# Fitting a nanobody to a WYL domain-containing protein

How does a binder grip an exposed loop of greasy and aromatic residues, beside a helix that mixes aromatic rings with negative charge? It must cover nonpolar surface while leaving polar groups with partners. That is the problem this site poses on a WYL domain-containing protein from Eubacteriales. Every structure and binding outcome here comes from computation, not measurement.

Target sequence (possibly a single domain): MQSTIDCRNVPLPDLSNEKIFPGWIRVRALLASDMKWRLVEEFGPRCFTEADDGRLLFMADYTDMDNLVSWLLTLGAEAEVLEPEEVRNRIRKIAGELEKIYRS

Starting nanobody: QVQLQESGGGLVQAGGSLRLSCAAAGRTDELDAMGWFRQAPGKEREFVGTMNLGNGETYYADSVKGRFIISRDNAKNTVYLQMNSLKPEDTAVYYCAAGEGDHRGVLVIAYWGQGTQVTVSS

Structure prediction before any mutation:
């Protein structure tokens, strides 16, 4: 099934109550609906909003690219990074290398 | 279990410089970040800048970028805020904050200092 949802119209999460140091890397990612329990457990219920198709628009600030990418990889294929493009590219490169390592 | 103490505040003429210090005491070996916030009279506390203690990278609010520099002395568990080209709008109580990275990889604020007054006269 292909998604037809325009994620640009999904309300952004409210991060005003988070006690996190601001960072220059603001990640936005679209997560599968069954990841809700993990986001609530790890960030609380205000780190995401729900899209029309039930997927979750997640947002958080990071100051370290390696830390962000490491955490995103723990989500596997349940998350698609929307922004920034640099993070999307980093994930794509790692996925390609992993596919080569585990091939047959 | 970490105590933060700011120092170095005072009165300075516009265009001048000050260096603030934040000394951390206690269980400082687990700190992953230290940074600065400020609160001007009648305003909400605002972010100034932070340093990731693991890799040394810094991040600044746009209002201070290029004028303020965060540095550290690992031997003293001390972080500094060098404030140059000061403006009257920089007048505020400056607070040190410290925290730790967690399993998500974000830097969580866990400790605050008591604050030090900086006054920039025109």
């Amino acid at each position: 099934m292909q998604s037809t949802i325009d994620c640009r119209n999904v309300p952004l999460p409210d991060l005003s109550n988070e006690k996190i140091f601001p960072g220059w890397i603001r990640v936005r990612a679209l997560l599968a609906s069954d990841m809700k329990w993990r986001l609530v457990e790890e960030f609380g219920p205000r780190c995401f909003t729900e899209a029309d198709d039930g997927r979750l628009l997640f947002m958080a600030d990071y100051t370290d690219m390696d830390n962000l990418v490491s955490w995103l990889l723990t989500l596997g294929a349940e998350a698609e990074v929307l922004e920034p493009e640099e993070v999307r590219n980093r994930i794509r490169k790692i996925a390609g290398e992993l596919e080569k390592i585990y091939r047959s | 279990q970490v105590q933060l103490q700011e120092s170095g505040g005072g009165l300075v003429q516009a265009g001048g410089s000050l260096r603030l210090s934040c000394a951390a005491a206690g269980r400082t070996d687990e700190l992953d970040a230290m940074g600065w916030f400020r609160q001007a009279p009648g305003k909400e506390r605002e972010f100034v800048g932070t340093m990731n203690l693991g890799n040394g990278e810094t991040y600044y609010a746009d209002s201070v970028k290029g004028r303020f520099i965060i540095s550290r002395d690992n031997a003293k568990n001390t972080v500094y805020l060098q404030m140059n080209s000061l403006k009257p709008e920089d007048t505020a109580v400056y607070y040190c904050a410290a925290g730790e990275g967690d399993h998500r990889g974000v830097l969580v604020i866990a400790y605050w200092g008591q604050g030090t007054q900086v006054t920039v006269s025109s």

Numbering is sequential along each chain, not by an antibody scheme. Every substitution is in the nanobody, and each trial is compared with the working design, the best so far.

## Trial 1

Does Y59W + R104Q show enhanced affinity over the starting design?

Prediction: No, greatly diminished. Tyr59 in CDR2 lies against target Pro22, Gly23 and Trp24. Arg104 in CDR3 hydrogen-bonds to the backbone of target Glu42 and leans on its Phe43 and Trp71. Glutamine is shorter and uncharged, which may matter, but the variant has no reliable pose to inspect.

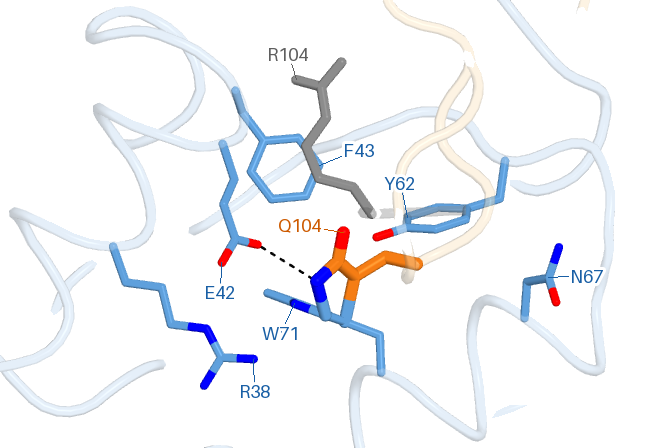
R104Q near target Glu42, Phe43 and Trp71; close-ups show old side chains in gray, new ones in orange and target residues in blue. The close-ups each come from a single predicted structure, whose polar contacts are dashed; the text goes by what most predictions agree on, which may be fewer bonds.

## Trial 2

Would E57V + G105R outcompete the working design?

Prediction: No, it would plausibly lose badly. Glu57 in CDR2 only grazes target Trp24, as Gly105 in CDR3 does target Tyr62 and Asn67. No dependable complex emerges; arginine may need room that glycine does not.

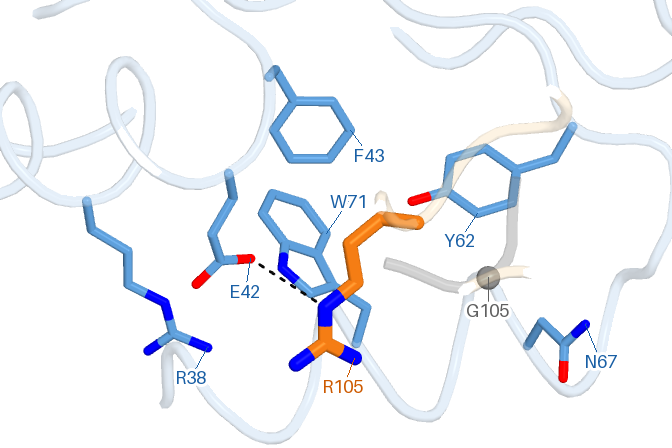
G105R near target Tyr62 and Asn67.

## Trial 3

Suppose someone swaps in E57P + L107G. Is that an upgrade for binding?

Prediction: No, a steep downgrade. Leu107 in CDR3 pairs its backbone with target Phe21 and touches both that ring and target Thr63. Glycine removes the side chain, while proline constrains CDR2. Either could explain the uncertain placement.

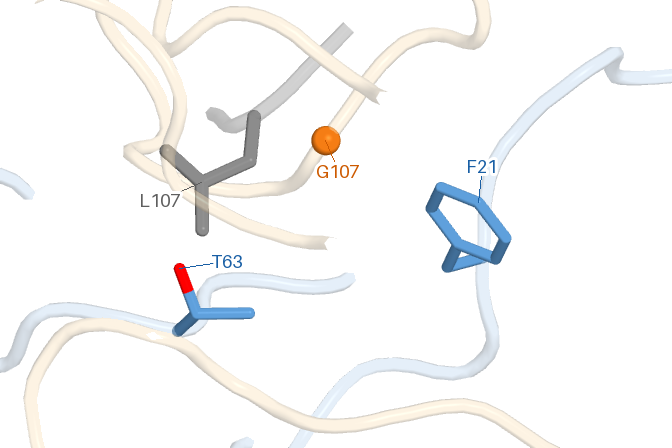
L107G beside target Phe21 and Thr63.

## Trial 4

Does Y59R + L107I show enhanced affinity over the working design?

Prediction: Yes, greatly enhanced. Arg59 gives up tyrosine's contact with target Pro22 but stays against Trp24 and hydrogen-bonds to the Gly23 backbone, despite the like charge of target Arg26 nearby. Ile107 keeps leucine's contacts, and binder Thr50 now reaches target Trp24. The new hydrogen bond may help, as may isoleucine's preference for an extended backbone, but their shares cannot be separated. Both substitutions carry forward.

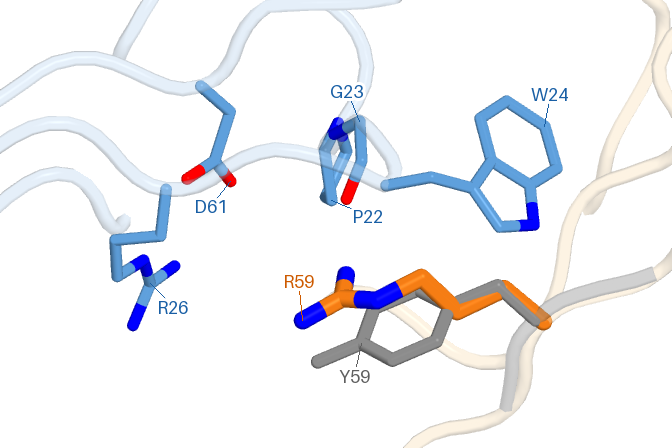
Y59R near target Gly23, Trp24 and Arg26, with the old binder laid onto the new pose.

## Trial 5

Would G35S + I109M outcompete the working design?

Prediction: No, it would plausibly fall far behind. Gly35 in CDR1 skims target Phe21. Ile109 in CDR3 bonds to the backbone of target Lys19 and rests against Lys19, Ile20 and Phe21. The variant cannot be placed with confidence; serine may crowd the ring, or flexible methionine may brace it poorly.

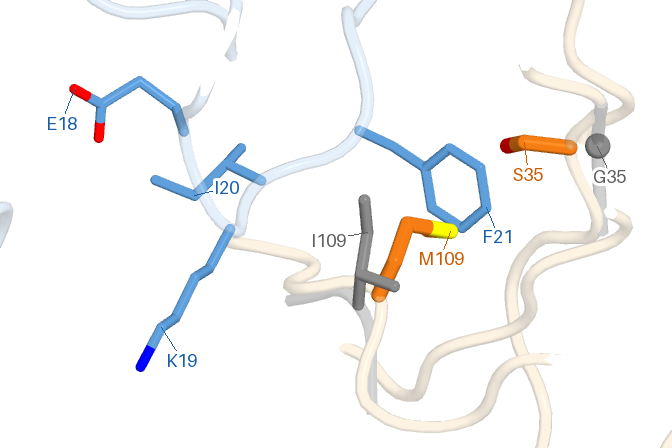
I109M and G35S near target Lys19, Ile20 and Phe21, overlaid on the earlier design's pose.

## Trial 6

Is swapping in V106F + V108L an upgrade for binding?

Prediction: Yes, an upgrade. In CDR3, Val106 reaches just Ile20 and Tyr62 of the target; Phe106 adds Phe43, Phe58, Ala60, Asp61, Leu68 and Trp71. Val108 only brushes target Lys19, whereas Leu108 meets Ile20 and Phe43. Together they plausibly fill a largely hydrophobic pocket.

The pose shifts, giving binder Arg104 a salt bridge to target Glu42 and moving Arg59 away from target Arg26, though hydrogen bonds to target Asn17 and Asn67 disappear. Both substitutions join the working design.

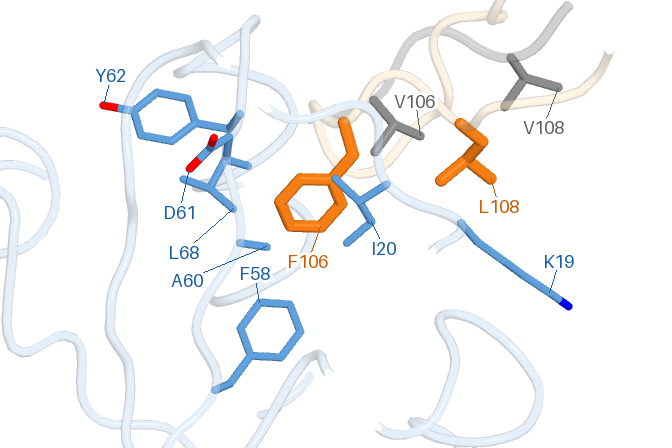
V106F and V108L among target Ile20, Phe58, Tyr62 and Leu68.

## Trial 7

Does E57Y + R104N show enhanced affinity over the working design?

Prediction: No, sharply diminished. Tyr57 meets target Trp24 as glutamate does. Asn104 keeps target Trp71 but loses the Glu42 salt bridge, the Phe43 contact and a backbone bond to Leu68. The pose also moves, taking binder Phe37 off target Phe21. A short, neutral side chain seems a poor replacement for arginine.

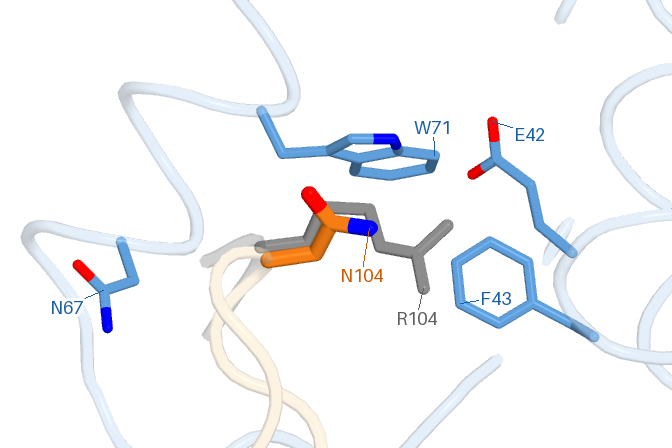
R104N near target Glu42, Phe43 and Trp71.

## Trial 8

Would G35S + D102T outcompete the working design?

Prediction: No, it would plausibly lose by a wide margin. Asp102 in CDR3 has only a glancing contact with target Asn67, and the variant yields no trustworthy pose. Ser35 also appears in trial 5, raising the suspicion that it crowds target Phe21.

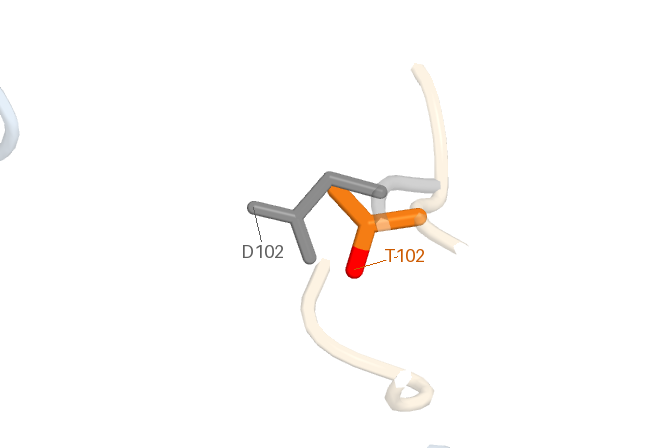
D102T overlaid on the earlier design's pose, with no target residue close enough to draw.

## Trial 9

Suppose N52A + G105Y goes in. Is that an upgrade for binding?

Prediction: No, a large downgrade. Asn52 in CDR2 touches target Trp24, and Gly105 now makes backbone hydrogen bonds with target Thr63 and Asp64. The variant's position is unresolved. Alanine may leave a gap, and tyrosine may obstruct that close backbone approach.

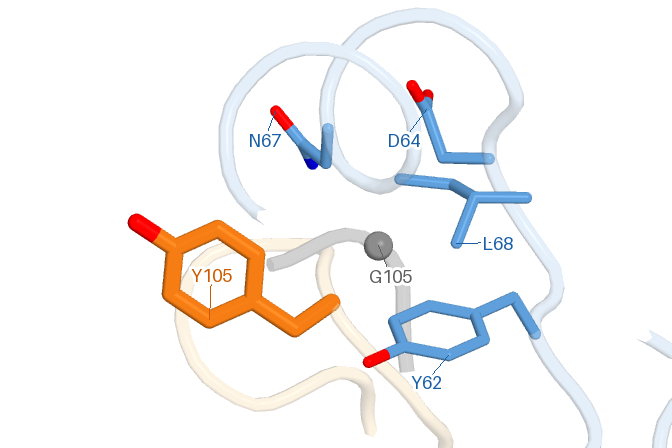
G105Y near target Tyr62, Asp64, Asn67 and Leu68.

## Trial 10

Does H103L + L108W show enhanced affinity over the working design?

Prediction: No, much diminished. Leu103, like histidine, hardly meets target Asn67. Trp108 adds target Lys19 to leucine's contacts, but binder Gly105 loses its bond to target Asp64, and Phe106 parts from target Phe58. The bulky ring may nudge CDR3 out of its seat.

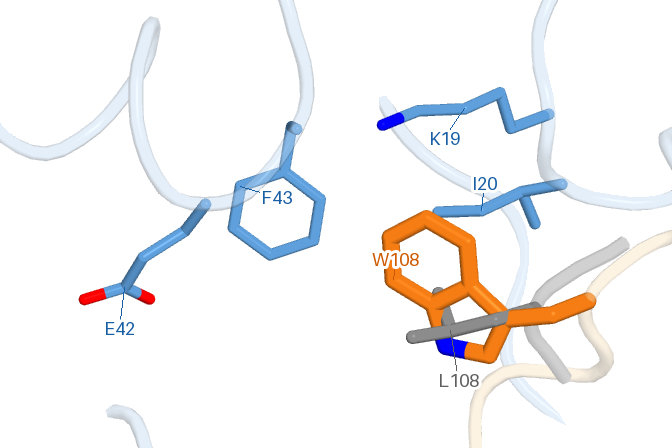
L108W beside target Lys19, Ile20 and Phe43.

## Trial 11

Would D102N + L108F outcompete the working design?

Prediction: No, it would plausibly lose heavily. Asn102 remains peripheral, while Phe108 adds contacts with target Lys19 and Glu42. The pose shifts, and binder Arg104 settles against target Glu42 at the expense of Phe43. Again, a ring at 108 may disturb its neighbours.

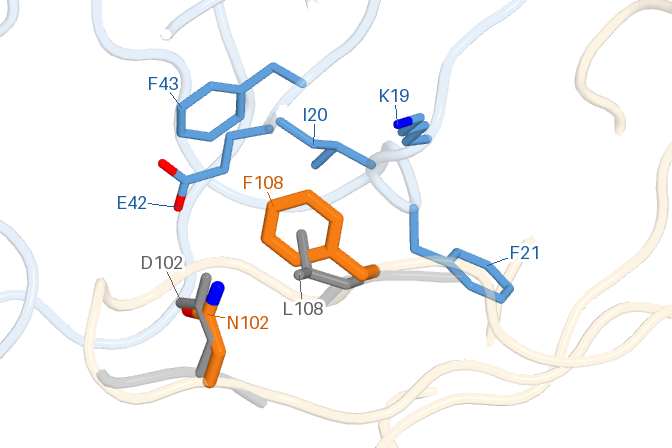
L108F and D102N near target Ile20, Glu42 and Phe43.

## Trial 12

Would swapping in R104F + G105S be an upgrade for binding?

Prediction: No, a severe downgrade. Phenylalanine could suit target Trp71 but cannot form a salt bridge with Glu42, and serine may disturb the backbone bonds to target Thr63 and Asp64. With no credible pose, both explanations remain guesses.

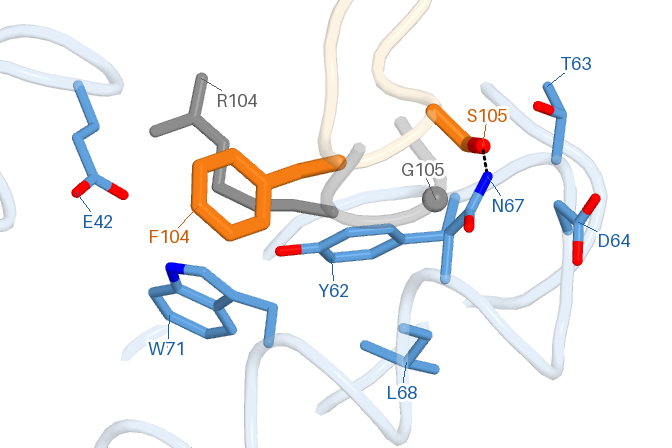
G105S and R104F near target Glu42, Thr63, Asp64 and Trp71.

## Trial 13

Does A97R + R104K show enhanced affinity over the working design?

Prediction: No, greatly diminished, with no settled pose. Ala97, at the base of CDR3, sits against target Phe21, where arginine probably lacks room. Lys104 keeps the charge but lacks arginine's flat guanidinium group. Because the two come together, whether lysine alone would serve remains open.

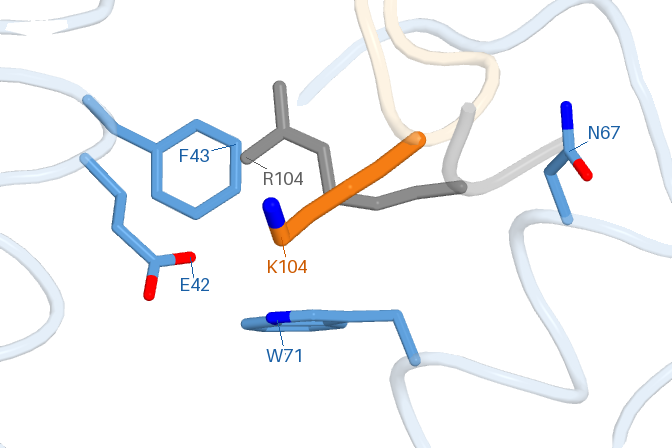
R104K near target Glu42, Phe43 and Trp71.

## Trial 14

Would G105N + F106E outcompete the working design?

Prediction: No, it would plausibly trail far behind. Glutamate replaces the ring nestled among target Ile20, Phe58, Leu68 and Trp71, and burying a charge there should be costly. Asparagine also displaces the backbone-bonding glycine. No convincing complex is obtained.

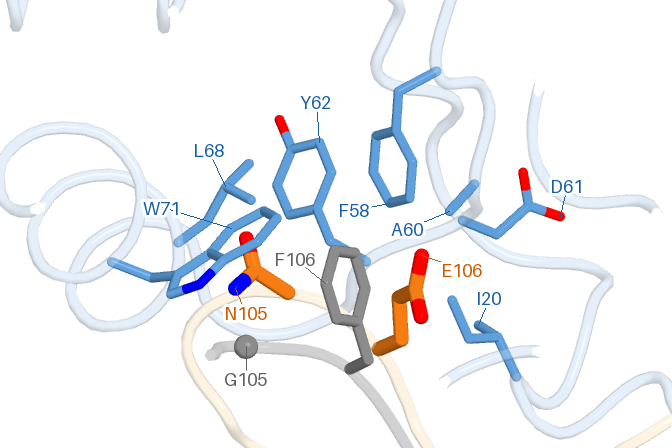
F106E and G105N near target Phe58, Tyr62 and Trp71, overlaid on the earlier design's pose.

## Trial 15

Suppose someone swaps in R59M + A98Y. Is that an upgrade for binding?

Prediction: No, a major downgrade. Met59 preserves arginine's contacts with target Gly23 and Trp24, and Tyr98 in CDR3, like alanine, only skims target Phe21. Elsewhere, binder Ile109 gains target Lys19, while Glu57, Ala97 and Phe106 lose target Trp24, Phe21 and Ile20, respectively. These scattered changes do not clearly explain so large a drop.

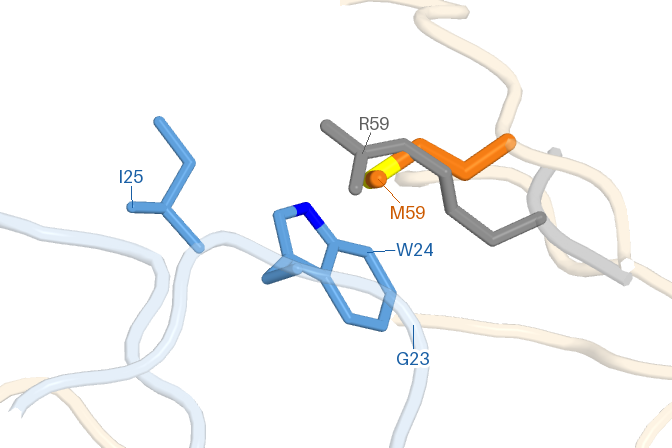
R59M beside target Gly23, Trp24 and Ile25.

## Trial 16

Does G99D + R104S show enhanced affinity over the working design?

Prediction: No, strongly diminished. Aspartate puts a charge where Gly99 of CDR3 grazes target Phe21, and serine lacks the reach and charge with which Arg104 engages target Glu42. Either may contribute, and the pose is too uncertain to tell.

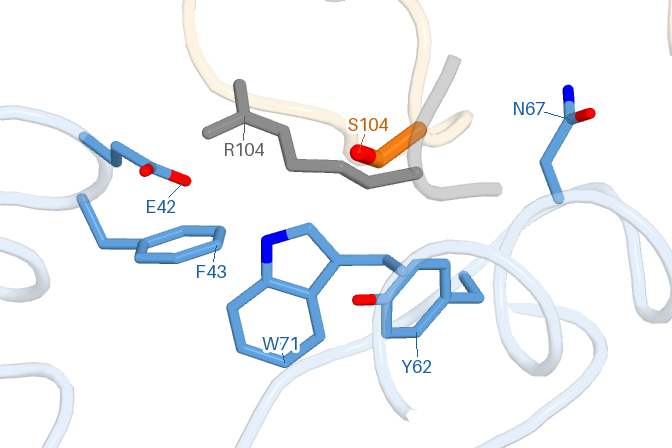
R104S near target Glu42, Phe43 and Trp71.

## What this target wants

The best design is the one from trial 6, carrying Y59R + V106F + L107I + V108L. It is predicted to bind far better than the start, with moderate confidence in the modelled interface.

Final sequence: QVQLQESGGGLVQAGGSLRLSCAAAGRTDELDAMGWFRQAPGKEREFVGTMNLGNGETRYADSVKGRFIISRDNAKNTVYLQMNSLKPEDTAVYYCAAGEGDHRGFILIAYWGQGTQVTVSS

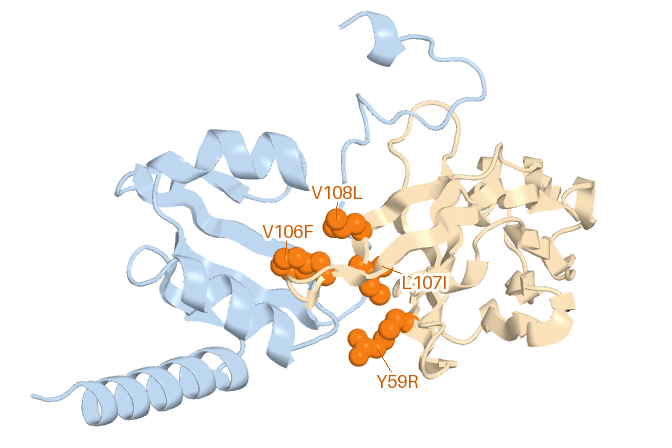
The final complex, with the target in pale blue, the binder in pale orange and side chains that differ from the start as orange spheres.

The predictions favor an interface carried by CDR3 positions 104 to 109. Arg104 offers charge to target Glu42 and a long flank to Phe43 and Trp71. Gly105 allows backbone pairing with target Thr63 and Asp64. Phe106 fills the hydrophobic pocket, with a medium-sized aliphatic Leu108 beside it, while Ile107 and Ile109 pair with the target loop's backbone and cover Phe21.

Around target Phe21, the predictions favor keeping the binder's small Ala33, Gly35 and Ala97 alongside aromatic Phe37. Binder Phe47 covers target Pro22 and Gly23, and Thr50, Asn52, Glu57 and Arg59 surround target Trp24. Arg59 no longer shows its Gly23 hydrogen bond in the final model, so its role is less certain.

The predictions argue against replacing Arg104 or Gly105, putting charge at 106, stripping the side chain from 107, placing rings at 108, or crowding target Phe21. Every substitution is tested with a partner, so these preferences are inferences from patterns rather than isolated effects.